Mutating a nanobody against an Asgard Roadblock/LAMTOR2 protein

The target is a Roadblock/LAMTOR2 domain-containing protein from the Asgard group, possibly one domain of it: MVFNKSVFLGEILRNFQAKSPTKASAIVSKEGLLIASIQDTDFNEELIAGMAADMLVLGEKTTYEILDSHPDKIIIESKKGTIILIPAGNEAVFFSVINGKNLGLVLFNMRVAAEKTKKILDGT

The starting nanobody, numbered sequentially along its chain: QVQLQESGGGLVQAGGSLRLSCAASERILSLAQNGWFRQGPGKEREFAAAIIGSRGRTYYADSVKGRFTISRDNDKNTVYLQMNSLKPDDTAVYYCAASRVVLAGAGASEGLYEYWGQGTQVTVSS

Modelled complex:
Amino acid sequence: MVFNKSVFLGEILRNFQAKSPTKASAIVSKEGLLIASIQDTDFNEELIAGMAADMLVLGEKTTYEILDSHPDKIIIESKKGTIILIPAGNEAVFFSVINGKNLGLVLFNMRVAAEKTKKILDGT
Amino acid sequence: QVQLQESGGGLVQAGGSLRLSCAASERILSLAQNGWFRQGPGKEREFAAAIIGSRGRTYYADSVKGRFTISRDNDKNTVYLQMNSLKPDDTAVYYCAASRVVLAGAGASEGLYEYWGQGTQVTVSS
Repeated sequence: MVFNKSVFLGEILRNFQAKSPTKASAIVSKEGLLIASIQDTDFNEELIAGMAADMLVLGEKTTYEILDSHPDKIIIESKKGTIILIPAGNEAVFFSVINGKNLGLVLFNMRVAAEKTKKILDGT
Repeated sequence: QVQLQESGGGLVQAGGSLRLSCAASERILSLAQNGWFRQGPGKEREFAAAIIGSRGRTYYADSVKGRFTISRDNDKNTVYLQMNSLKPDDTAVYYCAASRVVLAGAGASEGLYEYWGQGTQVTVSS
């Protein structure tokens, strides 16, 4: 039942936000549909979902054509913050927006959250 | 902790209208999923309406669709339920609920809401 997965996805996002105070984080399908999100800033989560999927498509194509590989993560740094995407299994992406501080800690926590997300969405 | 307080309940004759309010102790933008549930006498609590996400997508139970309207006012930190064409079957305690997490397509499941108000009684007489 979808409800059990949704509870676990919500807990993943709440726990991640508690450990890594971000402006926003989301779980997004590779087709660009929002699955779940949490944010402290008023971002358009549906627009974020579409943009995250587009970035992953480009990242996949680029790493395949140049490296015969797949992206482990995508990081976009700007003066006003950092955007991070980590694939979460075959069908989803874990997305975060941060102020650019503590990138190493955020990446570690994102990998843990993405692996939990993968287990939920791919495992059943 | 987030506190939710319902108001606006009362006694109304069938065919009448009421507007419920839910005041939140945190900014309503940070409570990105908001819902109204109701529990009639001797019945289980059931979904009535939800407003979800930054775009304010709305969802309604079939039993209230077309009669109830959920909305929110970010400046007043408040979610509303406008109830029109009330029927005796709408008699219930109405609870507002909220979550910081948007779960797309999951507005009707009460297990996904983190915070709950104490409820306000709505009684619709014949």

None of these binders has been made or tested, so all structures and binding effects are computed predictions.

The first design mutates L to T at position 29 in CDR1 and V to I at position 102 in CDR3. The pair is predicted to be severely damaging. In the starting nanobody, L29 has no lasting contact with the target, while the backbone of V102 hydrogen-bonds to the backbone of target S37, in a strand. The mutant cannot be placed reliably on the target, so there are no new contacts to explain the loss. A leucine away from the interface may still support the shape of its loop, but this design cannot separate the two mutations.

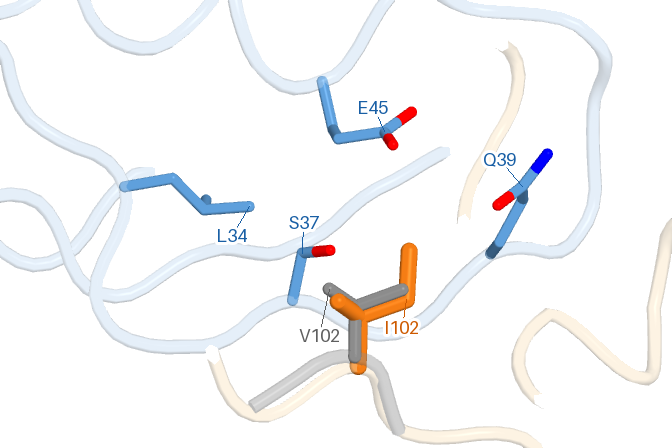
V to I at position 102 near target L34, S37, Q39 and E45, with the old side chain in gray, the new one in orange and target residues in blue. In every panel, a dashed line is a polar contact in that particular model; the text follows the consensus of the predictions, so the two can differ.

Next comes S to A at position 54 in CDR2, which is predicted to be very damaging. The binder's S54 hydrogen-bonds to target E45 through both its backbone and its side chain. Alanine keeps the backbone NH but lacks the hydroxyl, and the resulting complex is uncertain. Serine can offer a carboxylate a snug arrangement of donors, so the likely lesson is that the hydroxyl matters here.

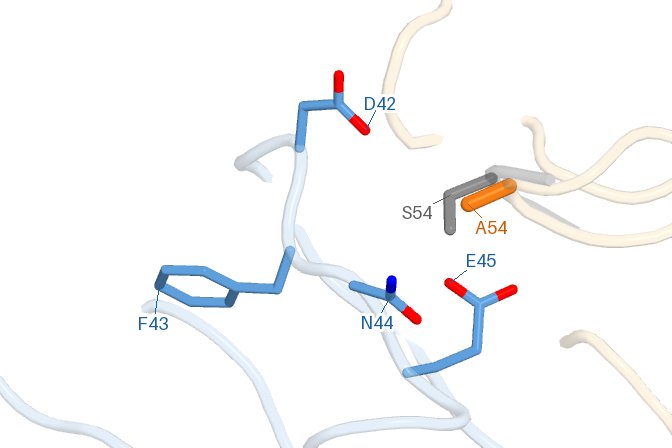
S to A at position 54, beside target D42, F43, N44 and E45.

Three mutations are then combined: L to R at position 29, V to M at position 101 and V to H at position 102. Together they are predicted to be highly damaging. The binder's V101 normally nestles among target G10, L13, R14 and I38, where a helix meets a strand. A longer methionine might fit poorly there, and the neighboring backbone bond to target S37 could suffer too. With no dependable model of the complex and position 29 also changed, the cause remains open.

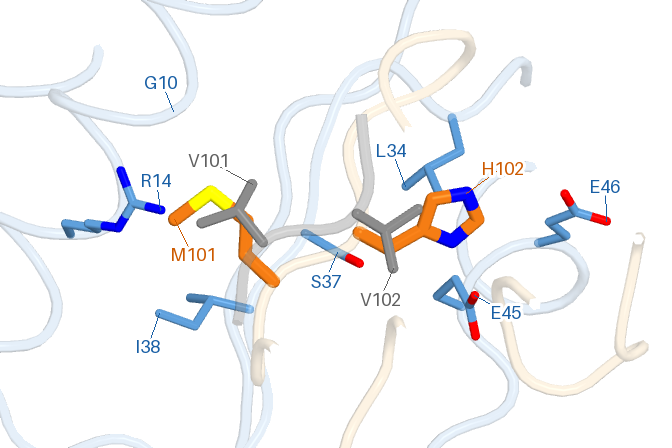
V to M at position 101 and V to H at position 102, with target G10, R14, L34, S37, I38, E45 and E46.

Mutating R to Y at position 55 in CDR2 is predicted to do major damage. The arginine only grazes target N44 and E46, and the tyrosine variant has no well-defined binding position. Such light contacts do not explain so large an effect. One possibility is that arginine's positive charge suits this acidic stretch of the target even without a salt bridge.

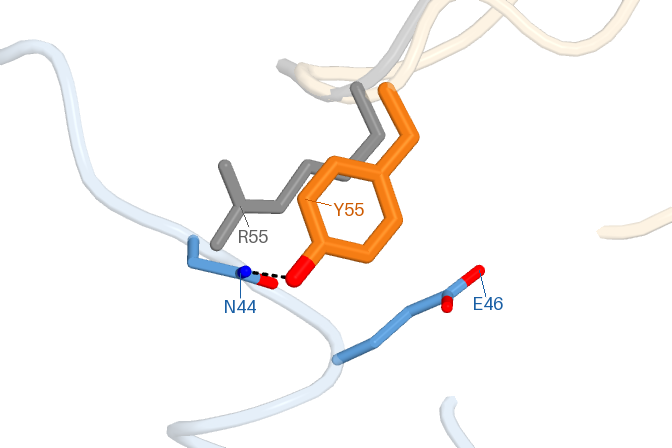
R to Y at position 55, near target N44 and E46.

The following design changes S to R at position 109 and G to S at position 111, both in CDR3, and is predicted to be damaging. The binder's S109 rests against target F3, whereas R109 only brushes target N4. Position 111 skims target V7 with either residue. The loss may come from giving up the F3 contact, from adding a long cationic side chain, or from restricting the backbone at a former glycine.

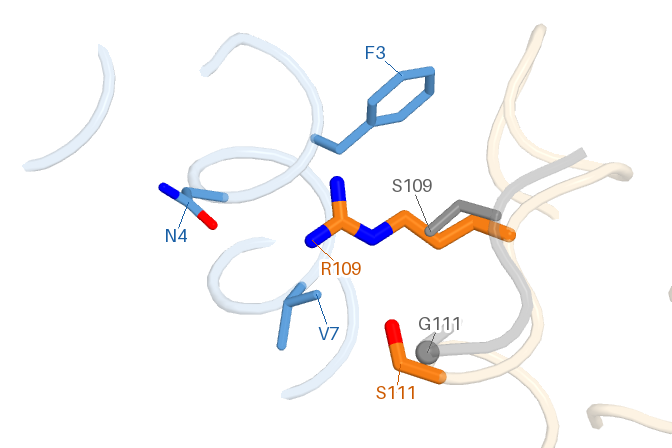
S to R at position 109 and G to S at position 111, with target F3, N4 and V7.

R to P at position 55, R to Y at position 100 and E to N at position 114 are tried together. The predicted effect is strongly damaging. Before the change, the binder's R100 lies against target I38, and its E114 both leans on target R14 and forms a salt bridge with it. Neutral asparagine cannot keep that charge pairing, and proline constrains CDR2 right beside S54. Any of the three could contribute, and the mutant's placement is too uncertain to say which.

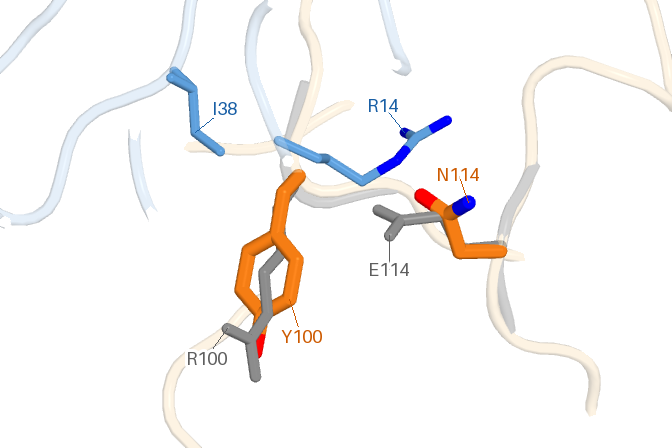
R to Y at position 100 and E to N at position 114, overlaid on the earlier design's pose, with target R14 and I38.

Position 54 is mutated again, this time from S to G. This too is predicted to be severely damaging, and it leaves no trustworthy arrangement of the complex. Glycine and alanine differ greatly in flexibility, but both remove the hydroxyl that bonds to target E45. Their shared outcome strengthens the inference that the serine side chain is an anchor.

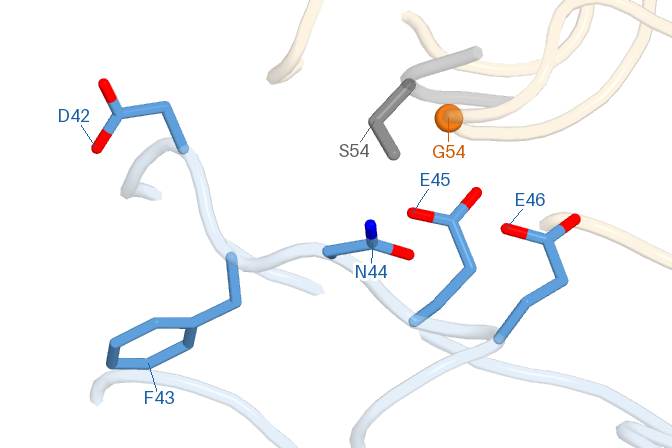
S to G at position 54, with target D42, F43, N44, E45 and E46.

A design with V to I at position 102 and S to N at position 109 is predicted to be tolerated, with essentially no change, and the starting nanobody remains the best design so far. The binder's I102 keeps the backbone bond to target S37 and adds contact with target E45, while N109 touches target F3 more lightly than serine does. A small gain and a small loss may cancel. Since isoleucine is acceptable here, the first design's loss probably involves the threonine at position 29.

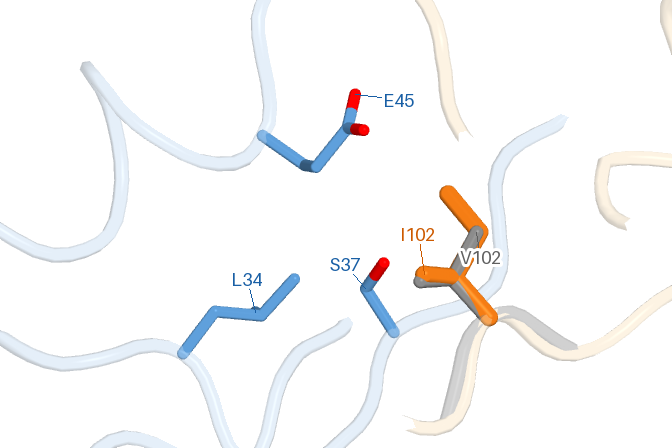
V to I at position 102, with target L34, S37 and E45.

Replacing S with W at position 99 in CDR3 is predicted to be very damaging. The serine has only a glancing contact with target R14, and the tryptophan variant settles into no reliable complex. A light contact does not imply spare room: the large indole may crowd the target helix or distort the base of CDR3.

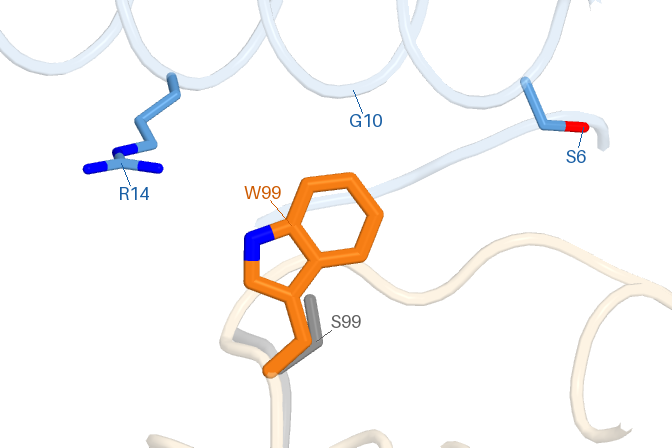
S to W at position 99, near target S6, G10 and R14.

The next mutation is L to I at position 103 in CDR3. It is predicted to be advantageous, and it is carried forward in the best design so far. Both side chains sit against target S6 and A36, so the contact partners do not explain the gain. Isoleucine branches close to the backbone and favors an extended conformation, which may suit a segment whose residues 102 and 104 bond to the backbone of target S37 and I35. The binder's R100 also comes to rest against target R14, although this brings like charges close together.

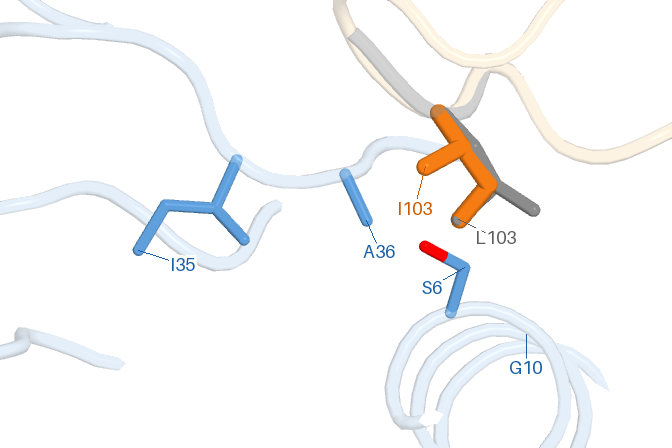
L to I at position 103, with target S6, G10, I35 and A36.

On this new background come I to W at position 103, L to F at position 112 and E to D at position 114. The trio is predicted to be highly damaging, and no credible complex emerges. The binder's I103 and L112 both meet target S6, with L112 also reaching target V7, so aromatic rings at both positions could overcrowd that helix. Aspartate keeps the charge at position 114 but may be too short to pair well with target R14. The individual effects are unresolved.

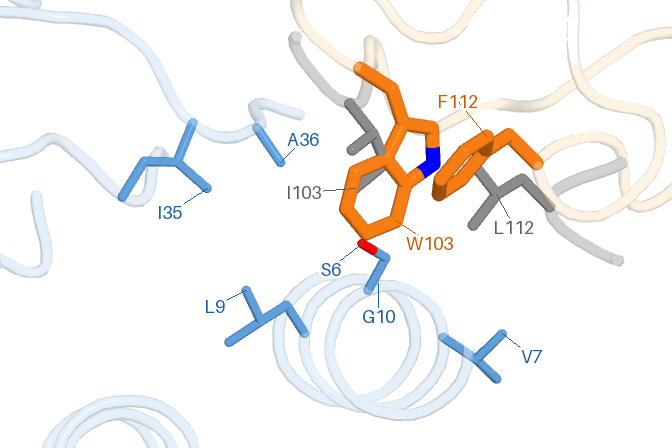
I to W at position 103 and L to F at position 112, with target S6, V7, L9, G10, I35 and A36.

Mutating G to E at position 111 and L to V at position 112 is predicted to be advantageous. Where the glycine merely skims target V7, the binder's E111 hydrogen-bonds to target N4, whose amide is a natural donor for a carboxylate. The smaller V112 keeps its contact with target S6 but gives up V7. The new bond is a plausible source of the gain, though neither mutation is tried alone. Both join I103 in the best design so far.

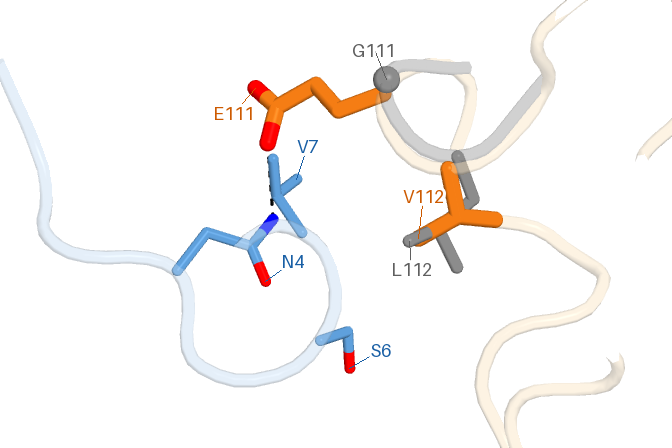
G to E at position 111 and L to V at position 112, with target N4, S6 and V7.

For I to E at position 103, the prediction is severe damage. In the best design so far, I103 lies against target S6 and L9. Glutamate retains only S6, and the binder's V101 also loses touch with target L13. A charged group is probably costly in this largely nonpolar spot, and the disturbance seems to spread along the loop.

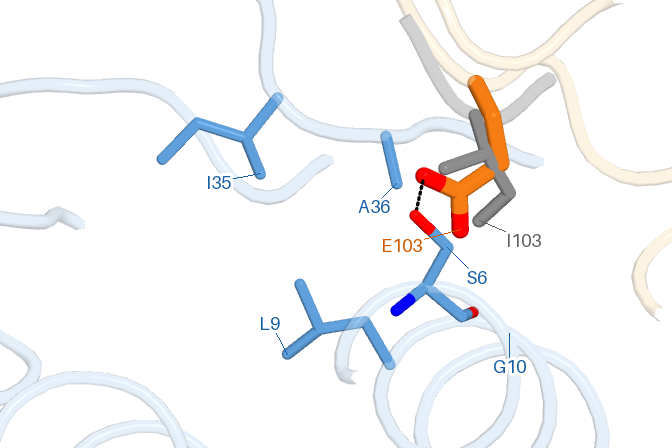
I to E at position 103, with target S6, L9, G10, I35 and A36.

Changing V to Y at position 101 is predicted to be strongly damaging. Tyrosine still meets target G10 and I38 but loses the contacts that valine makes with target L13 and R14. The larger residue thus reaches less of the site, suggesting that the hollow beside G10 suits a compact side chain. That would also fit the earlier design containing methionine here.

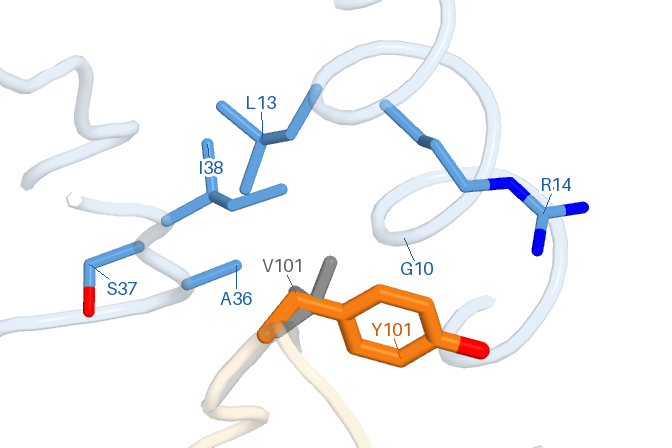
V to Y at position 101, with target G10, L13, R14, A36, S37 and I38.

Another design combines I to V at position 52, V to Y at position 102 and S to D at position 109. This set is predicted to be advantageous, and all three are kept in the best design so far. Position 52, in CDR2, has no persistent target contact before or after. The binder's Y102 preserves the backbone bond to target S37, lays its ring against target L34 and E45, and hydrogen-bonds to target E46, while the binder's R57 loses some packing against E46. Position 109, out of steady contact by this stage, gains a hydrogen bond to target N4 as aspartate. Either Y102 or D109 could account for the gain, and an indirect effect of V52 cannot be excluded.

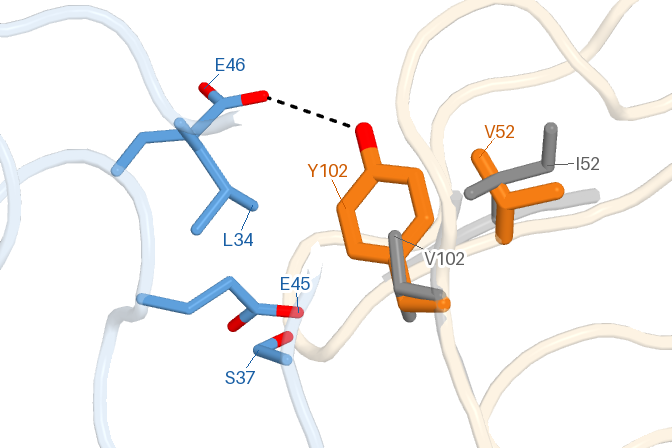
V to Y at position 102 and I to V at position 52, with target L34, S37, E45 and E46.

E to Q at position 110 in CDR3 is predicted to be tolerated, making no appreciable difference, and is not carried forward. Neither side chain stays in contact with the target, which probably explains why removing this charge matters so little.

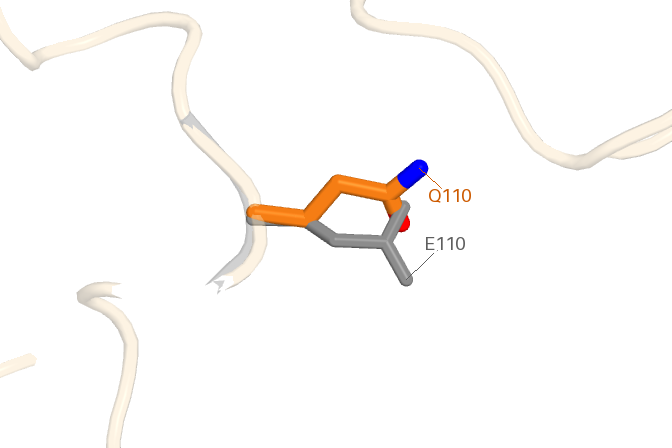
E to Q at position 110, with no target residue close enough to be drawn.

The best design overall carries V52, Y102, I103, D109, E111 and V112. It is predicted to be greatly advantageous relative to the start, and its interface is modelled with confidence.

Its sequence is: QVQLQESGGGLVQAGGSLRLSCAASERILSLAQNGWFRQGPGKEREFAAAIVGSRGRTYYADSVKGRFTISRDNDKNTVYLQMNSLKPDDTAVYYCAASRVYIAGAGADEEVYEYWGQGTQVTVSS

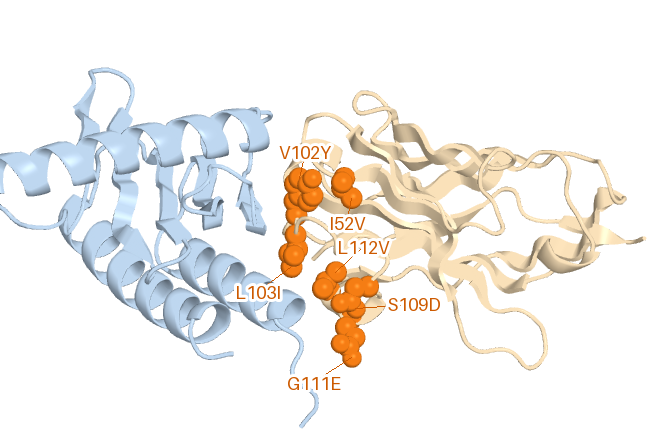
The whole final complex, with the target in pale blue, the binder in pale orange and the side chains that differ from the start as orange spheres.

The predictions favor a binder whose CDR3 runs along the target's strand, with backbone bonds from positions 102 and 104 to target S37 and I35. Within that segment, position 101 favors a compact valine among target G10, L13, R14 and I38, and position 103 favors a nonpolar, branched isoleucine beside target S6. Position 102 has room for a tyrosine that reaches target L34, E45 and E46.

Around this core, the predictions favor complementary polar groups. In CDR2, these are serine at position 54 for target E45 and the F43 backbone, arginine at 55 against target N44, and arginine at 57 for a salt bridge with target E46. In CDR3, the best design pairs E114 with target R14, offers acidic side chains at 109 and 111 to target N4, and rests a small V112 on target S6, although these positions were only ever changed in combination. The changes to avoid, by these predictions, are losing the hydroxyl at 54, placing large aromatics at 55, 99 or 101, and putting a negative charge at 103. Position 29 also calls for caution, despite having no steady contact with the target.